Side-chain changes in a minibinder against a Dialister 5-nitroimidazole antibiotic resistance protein

A methionine on a target helix, with a glycine beside it and another a turn away, marked the site studied here. The target was the 5-nitroimidazole antibiotic resistance protein from Dialister, and the binder was a helical minibinder of 73 residues. All structures were computer models, and all effects on binding were predicted from them rather than measured.

Target sequence: MEMEHRPMRRKDRLVTEEGEIRRILDACGIVHLGLYDEGRIYVVPVNYSYTYEGGKLSLFFHGATAGLKRELIEKDGRAGFEMDTGEKVIPHDTNPALYTNAYMSIIGSGRISIIQGKEEKKEILTSFMKQISGKDWTITDGMLKGCEVYRLEADEFQAKRNCPGKRQ

Starting binder sequence: SDAGMEAFMAAAGRLQDVALRPGATEQEFQRAAAELRRSLRESGESPEEAEDIYQGVASDFRPIWEEVQRRAQ

The predicted pose of the binder on its target:
């Protein structure tokens, strides 16, 4: 498919190296999910863990057993997502068009599913907690009653870095 | 709420830490359990659901705490 041409892209900001993508994923901590609700878009921040293997990105997050996020995901699993870090205004003395922010980001889209199986929820939560805290958790049946576990499988994503200090 | 759920998971983790620590006292276990109960009460769950979740988690960890202390003797 020839994409809708977008002239004048900053390809030097594109990040494609797997190790660099992982560094961005490790650094952000929060992902913003764009959730669909019949003509409306809601954006919600969540803490996440991830797997990134063979070019395939999956994000994992958990939430309350009730609420708008859960309802929207059950209704329609389509989602956009964005994460970023390193935000900073970089001024320019003589050209306001060069005022910008230093940042690293990943943007993409995919589908969210709710994890239904008890054993799978325990495995994902154990891995999630190890990834965020470094600690081995015992996840019990009682703990599962208190949360839902979600998986976002990315259909596509793009990682970028803006380092404007190198440009003067 | 997501903030309430995060507080619940943190309190559950602290109860787990106490349950797995050799030499942890009954008073320490009960204090961590009380913190868990409070977090669930503040989570946005109905009072009935919050108590059900609390009882499930506490009943999961009490036998673990008992076995750890038994082995520590």
């Amino acid at each position: 498919m020839e994409m809708e041409h977008r002239p004048m892209r900053r390809k030097d900001r594109l990040v494609t190296e797997e190790g660099e993508i992982r560094r961005i994923l490790d650094a952000c901590g929060i992902v913003h999910l764009g959730l669909y609700d019949e003509g409306r878009i809601y954006v919600v921040p969540v803490n996440y863990s991830y797997t990134y293997e063979g070019g395939k990105l999956s994000l994992f997050f958990h939430g309350a057993t009730a609420g708008l996020k859960r309802e929207l995901i059950e209704k329609d699993g389509r989602a956009g997502f964005e994460m970023d870090t390193g935000e900073k205004v970089i001024p320019h003395d003589t050209n306001p068009a060069l005022y910008t922010n230093a940042y690293m980001s990943i943007i993409g889209s995919g589908r969210i599913s709710i994890i239904q199986g008890k054993e799978e929820k325990k495995e994902i939560l154990t891995s999630f907690m190890k990834q965020i805290s470094g600690k081995d958790w015992t996840i019990t049946d009682g703990m599962l009653k208190g949360c839902e576990v979600y998986r976002l499988e990315a259909d596509e994503f793009q990682a970028k870095r803006n380092c404007p200090g190198k440009r003067q | 709420s997501d903030a309430g759920m995060e507080a619940f998971m943190a309190a559950a983790g602290r109860l787990q830490d106490v349950a797995l620590r050799p030499g942890a006292t009954e008073q320490e276990f009960q204090r961590a359990a009380a913190e868990l109960r409070r977090s669930l009460r503040e989570s946005g769950e109905s009072p009935e659901e919050a108590e059900d979740i609390y009882q499930g988690v506490a009943s999961d960890f009490r036998p673990i705490w008992e076995e750890v202390q038994r082995r520590a003797q």

In the starting model, that methionine, M143, met F8, M9 and A12 from binder helix 1 and V57 from binder helix 3. Helix 1 stretched from the target's H62, A64 and K69 to its loop around K135 and T138, while helix 3 lay along target residues T140 to G146. Each candidate was made from, and compared with, the best design so far, called the baseline.

1. D17K was predicted to make the binder bind the target far worse. In the baseline, D17 on helix 1 formed a salt bridge with the target's K135. With lysine there, the binder could not be placed reliably on the target. The charge reversal probably turned an attraction into a repulsion between neighbouring lysines, and D17 was kept.

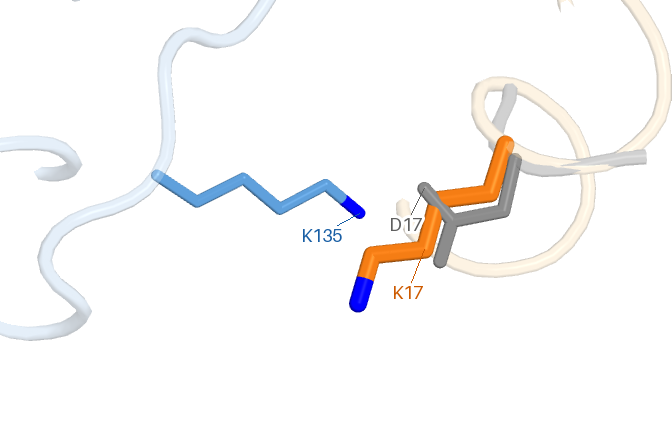
D17K laid onto the baseline pose, with the old side chain in gray, the new one in orange and target K135 in blue. Each close-up shows one of several predicted models, with close polar atoms joined by dashes; a bond that most other predictions lack is treated as absent in the text.

2. E49H likely made a much tighter binder than the baseline, according to the prediction. E49, on helix 3, had no steady contact with the target, and the histidine only grazed the target's T65 and K145. Contacts so light did not explain a gain so large. Removing a negative charge from an acidic stretch of the binder may have helped, though that was not tested separately. This candidate became the baseline.

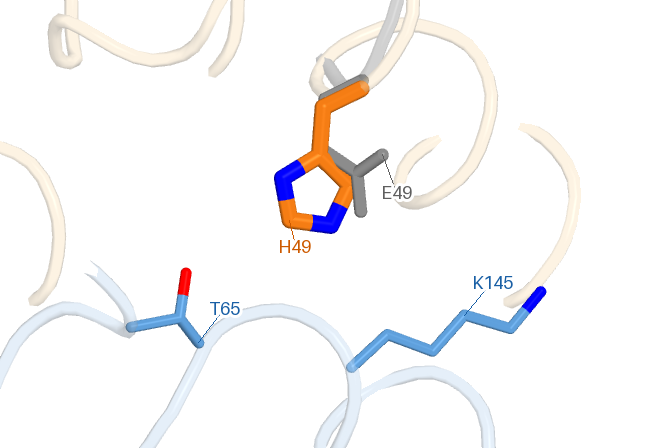
E49H, shown with target T65 and K145.

3. V57L + F61M greatly weakened predicted binding. Both positions lay on helix 3, where V57 had rested against the target's G142 and M143, and F61 against its T140 and M143. The candidate gave no dependable model of the complex. Leucine may have been too long for the close approach to the glycine, or methionine a poor substitute for a flat ring, but the two effects could not be separated. Neither change was kept.

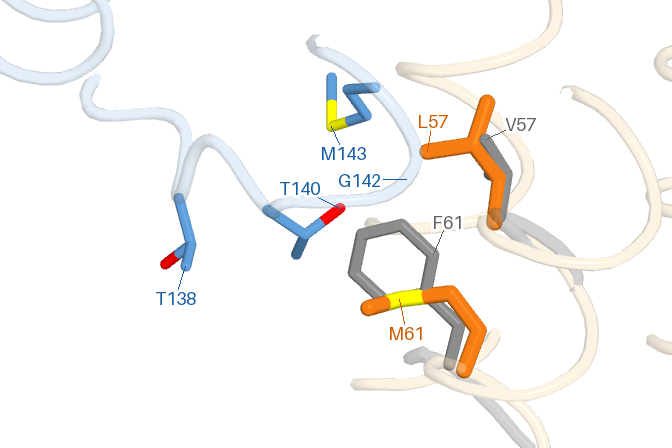
V57L + F61M laid onto the baseline pose, with target T138, T140, G142 and M143.

4. M9F appeared detrimental to binding in the model. M9 on helix 1 had touched the target's M143, and the phenylalanine reached L125, M129, W137 and C147 as well. Elsewhere, however, binder D2 lost its hydrogen bond to the backbone of target A64, and binder M5 lost its contact with the same alanine. The ring may have gained its hydrophobic neighbours by displacing the start of the helix. M9 was retained.

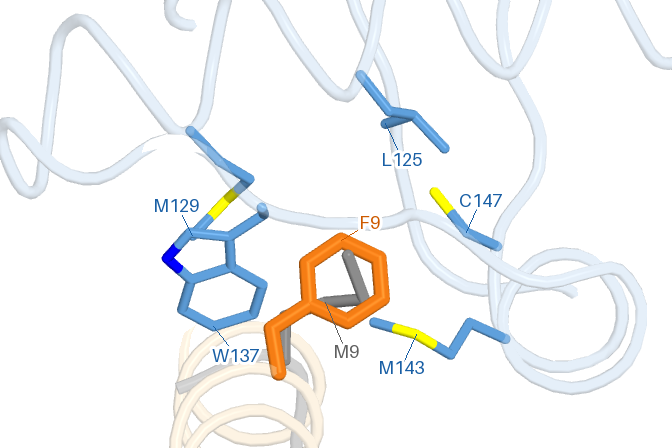
M9F among target L125, M129, W137, M143 and C147.

5. In our computational screen, S1T + V57M was predicted to weaken binding sharply. S1, at the binder's N-terminus, had only brushed target A64, whereas V57 had sat against target G142 and M143. No convincing bound arrangement emerged. As in candidate 3, a longer side chain had replaced the valine, which suggested limited room there, although neither candidate changed that position alone. Both changes were dropped.

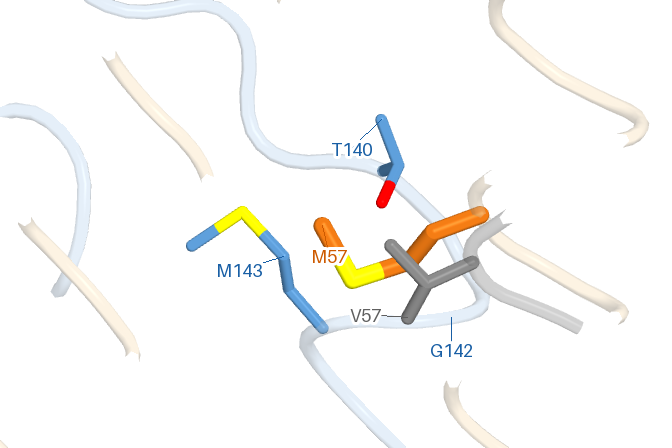
V57M, shown with target T140, G142 and M143.

6. With F61Y, the binder was expected to bind the target worse. F61 on helix 3 had lain against target T140 and M143. The tyrosine stayed on T140 and gained a hydrogen bond to the backbone of target T138, but no longer contacted M143. The new bond apparently did not repay the lost hydrophobic contact and the cost of taking a hydroxyl out of water. F61 stayed.

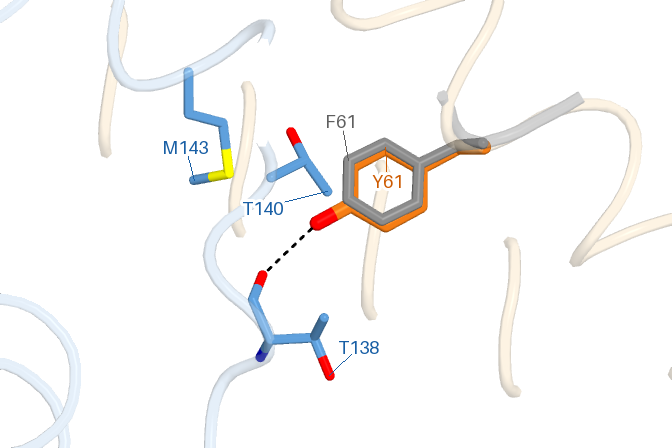
F61Y beside target T138, T140 and M143.

7. I53D gave what was predicted to be a much looser binder. I53 on helix 3 had covered the target's K145 and G146, and with aspartate the binder's position became uncertain. A nearby lysine might seem to invite an acid, but its hydrocarbon stem and the adjacent glycine can also offer a surface for nonpolar packing. Burying a carboxylate there was probably costly, and the change was discarded.

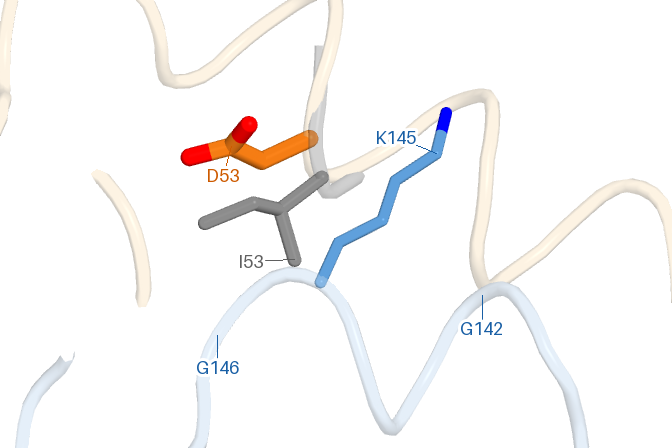
I53D laid onto the baseline pose, with target G142, K145 and G146.

8. D60S in the binder severely weakened computed binding. D60 on helix 3 had nestled against target T140, hydrogen bonding to it and to the backbone of G142. These residues lay at the start of a target helix, where exposed backbone NH groups generally suit a carboxylate. The serine candidate had no well-defined binding position, plausibly because a shorter, neutral side chain could not reproduce this arrangement. D60 was kept.

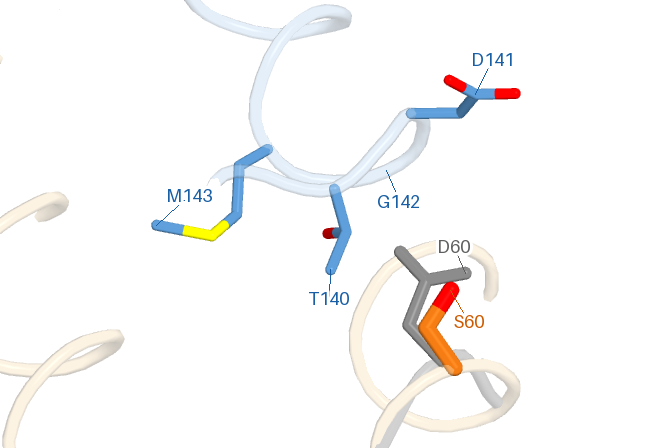
D60S laid onto the baseline pose, with target T140, D141, G142 and M143.

9. D2S + D60P appeared highly detrimental to predicted binding. D2 on helix 1 had formed a salt bridge with target K69 and a hydrogen bond to the backbone of A64, while D60 had engaged target T140 and G142. With both carboxylates gone, the complex could not be modelled with confidence. Proline may also have distorted helix 3. Candidate 8 suggested that losing D60 could suffice, so the cost of D2S remained unknown. Neither change went forward.

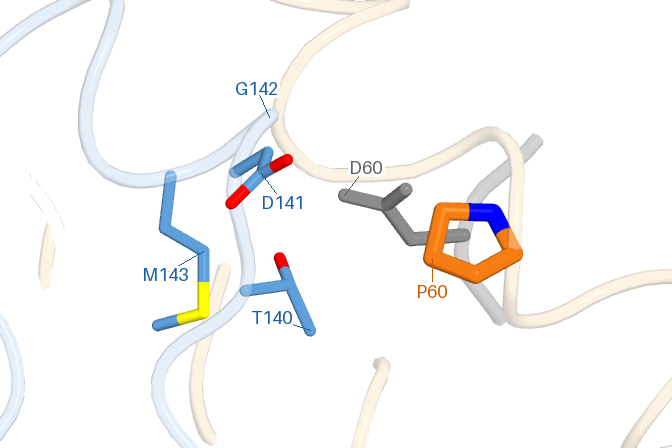
D60P laid onto the baseline pose, near target T140, D141, G142 and M143.

10. The calculations predicted that M5R + E45P would weaken binding greatly. M5 on helix 1 had spread over target H62, G63, A64 and C147, and E45, in a binder loop, had hydrogen bonded to target T65. No trustworthy interface remained to inspect. Arginine may have brought a charge into a snug patch, and proline would both remove the hydrogen-bonding side chain and constrain the loop. Either could have been responsible, and both were set aside.

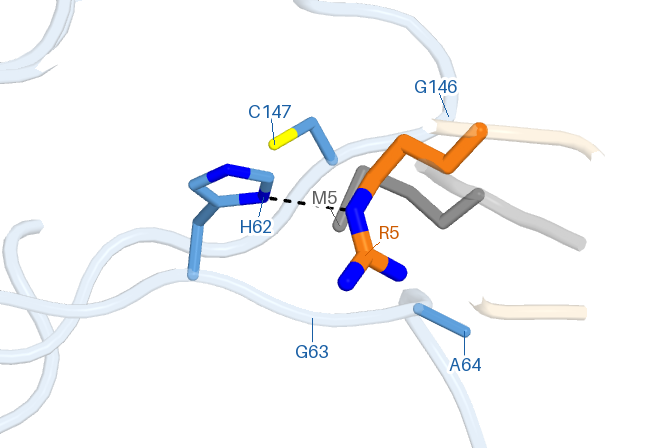
M5R, shown with target H62, G63, A64, G146 and C147.

11. Once I53L was made, the binder was predicted to bind far worse. The isoleucine had fitted against target K145 and G146, but the leucine version found no reliable placement. The two side chains share their size and nonpolar character and differ in where they branch. Taken with I53D, this suggested that the position depended on the shape of isoleucine as well as its hydrophobicity. I53 remained.

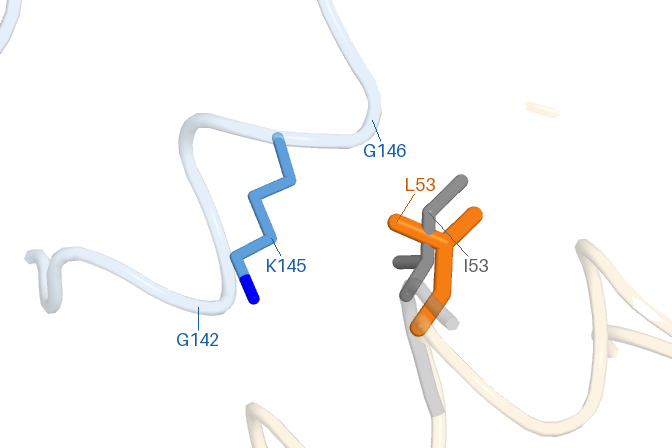
I53L beside target G142, K145 and G146.

12. A12V + H49R likely left the binder much looser than the baseline, as modelled. A12 on helix 1 had contacted target M143, and H49 on helix 3 had lightly touched target T65 and K145. The candidate's bound geometry was unresolved. Valine may have crowded the methionine, or arginine may have been repelled by K145, and the pairing did not distinguish these explanations. A12 and H49 were retained.

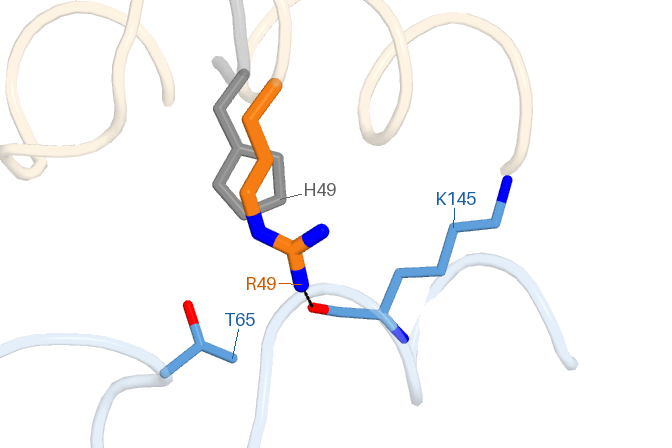
H49R, shown with target T65 and K145.

13. Q16N weakened predicted binding by a wide margin. Q16 on helix 1 had leaned on target T138 and hydrogen bonded to its backbone, whereas the asparagine scarcely reached that residue. Asparagine carries the same amide on a chain one carbon shorter, so the loss was most simply read as a matter of reach. Q16 was kept.

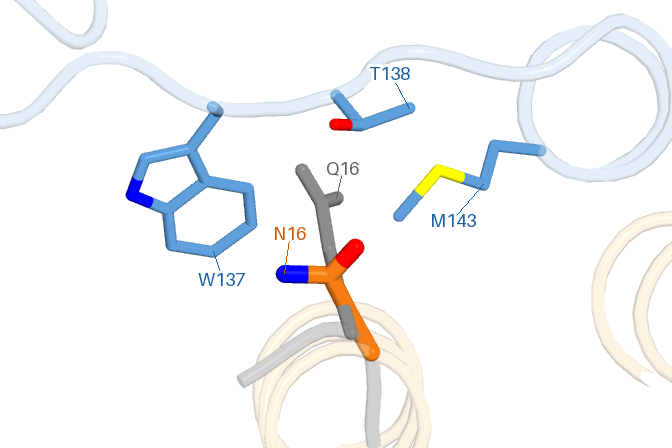
Q16N near target W137, T138 and M143.

14. S1T + F8Y appeared unfavourable for binding in the prediction. Threonine at the N-terminus skimmed target A64 just as serine had. On helix 1, Y8 preserved the contact of F8 with target G146 and added a hydrogen bond to its backbone, but binder A12 came away from target M143. Accommodating the hydroxyl may have shifted the helix, although a contribution from S1T could not be excluded. The baseline was unchanged.

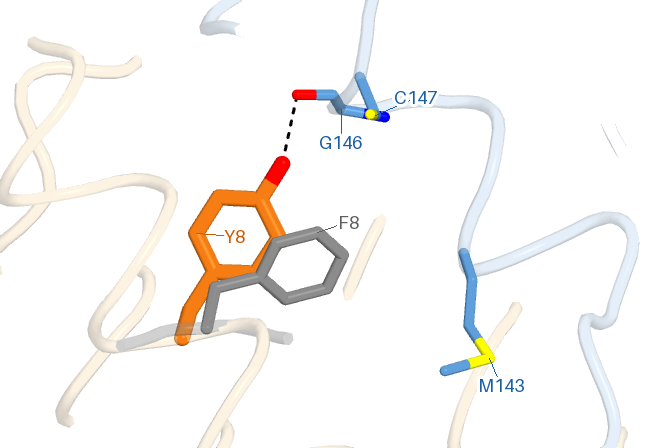
F8Y, shown with target M143, G146 and C147.

15. In the screen, S1W was predicted to weaken binding. In place of the faint contact between S1 and target A64, the tryptophan lay against the target's P45, and their backbones formed a hydrogen bond. Meanwhile, binder D2 lost its bond to the A64 backbone, and binder M9 lost contact with target M143. The new terminal attachment may have drawn helix 1 out of position. S1 stayed.

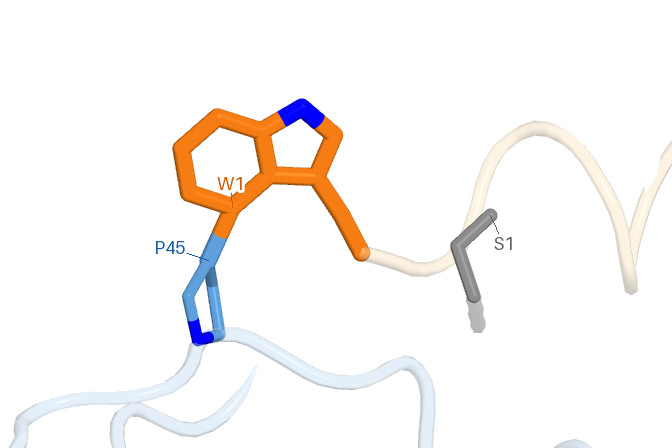
S1W beside target P45, with the baseline binder laid onto the new pose.

16. With M5Y + L20K, the binder was predicted to bind the target far better. Y5 kept the methionine's contacts with target H62, G63, A64 and C147 and added a hydrogen bond to H62. At the other end of helix 1, where L20 had made no steady contact, K20 hydrogen bonded to target T138 and the backbone of D136. Binder D52 and F61 also gained packing against target K145 and T138, respectively. In exchange, D2 lost its bond to target A64, A12 its contact with M143, and Q16 its packing against T138. Securing both ends of the helix may have outweighed those losses, but neither change could be credited alone. Both were carried forward.

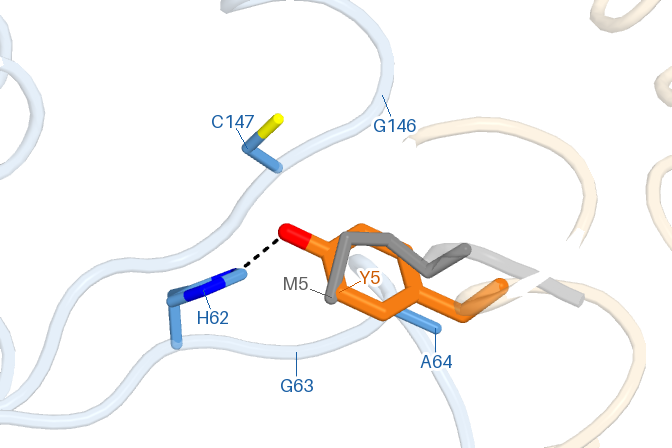
M5Y, shown with target H62, G63, A64, G146 and C147.

The best design overall was candidate 16, which differed from the start by M5Y + L20K + E49H. It was predicted to bind far better than the starting design, and its interface was modelled with confidence. In that model, binder H49 hydrogen bonded to the backbone of target K145, and binder M9 rested on target C147.

Final binder sequence: SDAGYEAFMAAAGRLQDVAKRPGATEQEFQRAAAELRRSLRESGESPEHAEDIYQGVASDFRPIWEEVQRRAQ

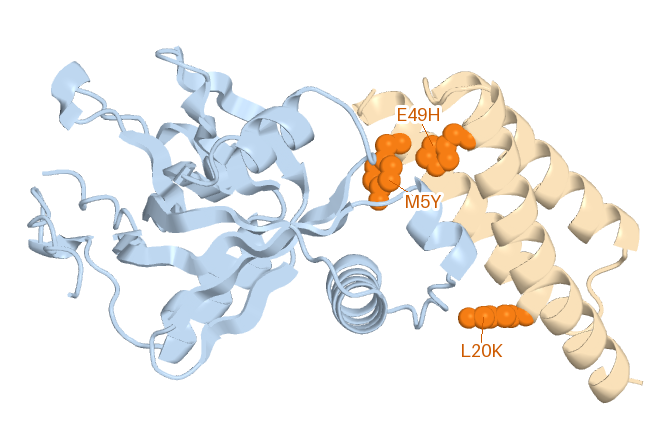
The whole final complex, with the target in pale blue, the binder in pale orange and the side chains that differ from the start as orange spheres.

For this target, the predictions favoured a closely fitted nonpolar centre, with binder F8, I53, V57 and F61 over the target helix from G142 to G146, and M9 alongside. Position 53 preferred isoleucine even to leucine, position 9 a flexible methionine to a ring, and position 61 phenylalanine to tyrosine. The case for F8, a small A12 and a compact V57 rested on paired changes only. Around that centre, the predictions favoured polar side chains of matching charge and reach: D17 facing target K135, D60 at T140 and G142, and Q16 extending to the T138 backbone. They also favoured histidine over glutamate at 49, and Y5 together with K20. Binder D2 and D52 paired with target K69 and K145, though neither was tested alone.

The changes to avoid, by these predictions, were reversing the charge opposite K135, shortening the side chains that reached the target backbone, and reshaping the nonpolar face of helix 3. Extra contacts were no guarantee of improvement, since several larger aromatic side chains gained new partners while existing contacts were lost and predicted binding fell.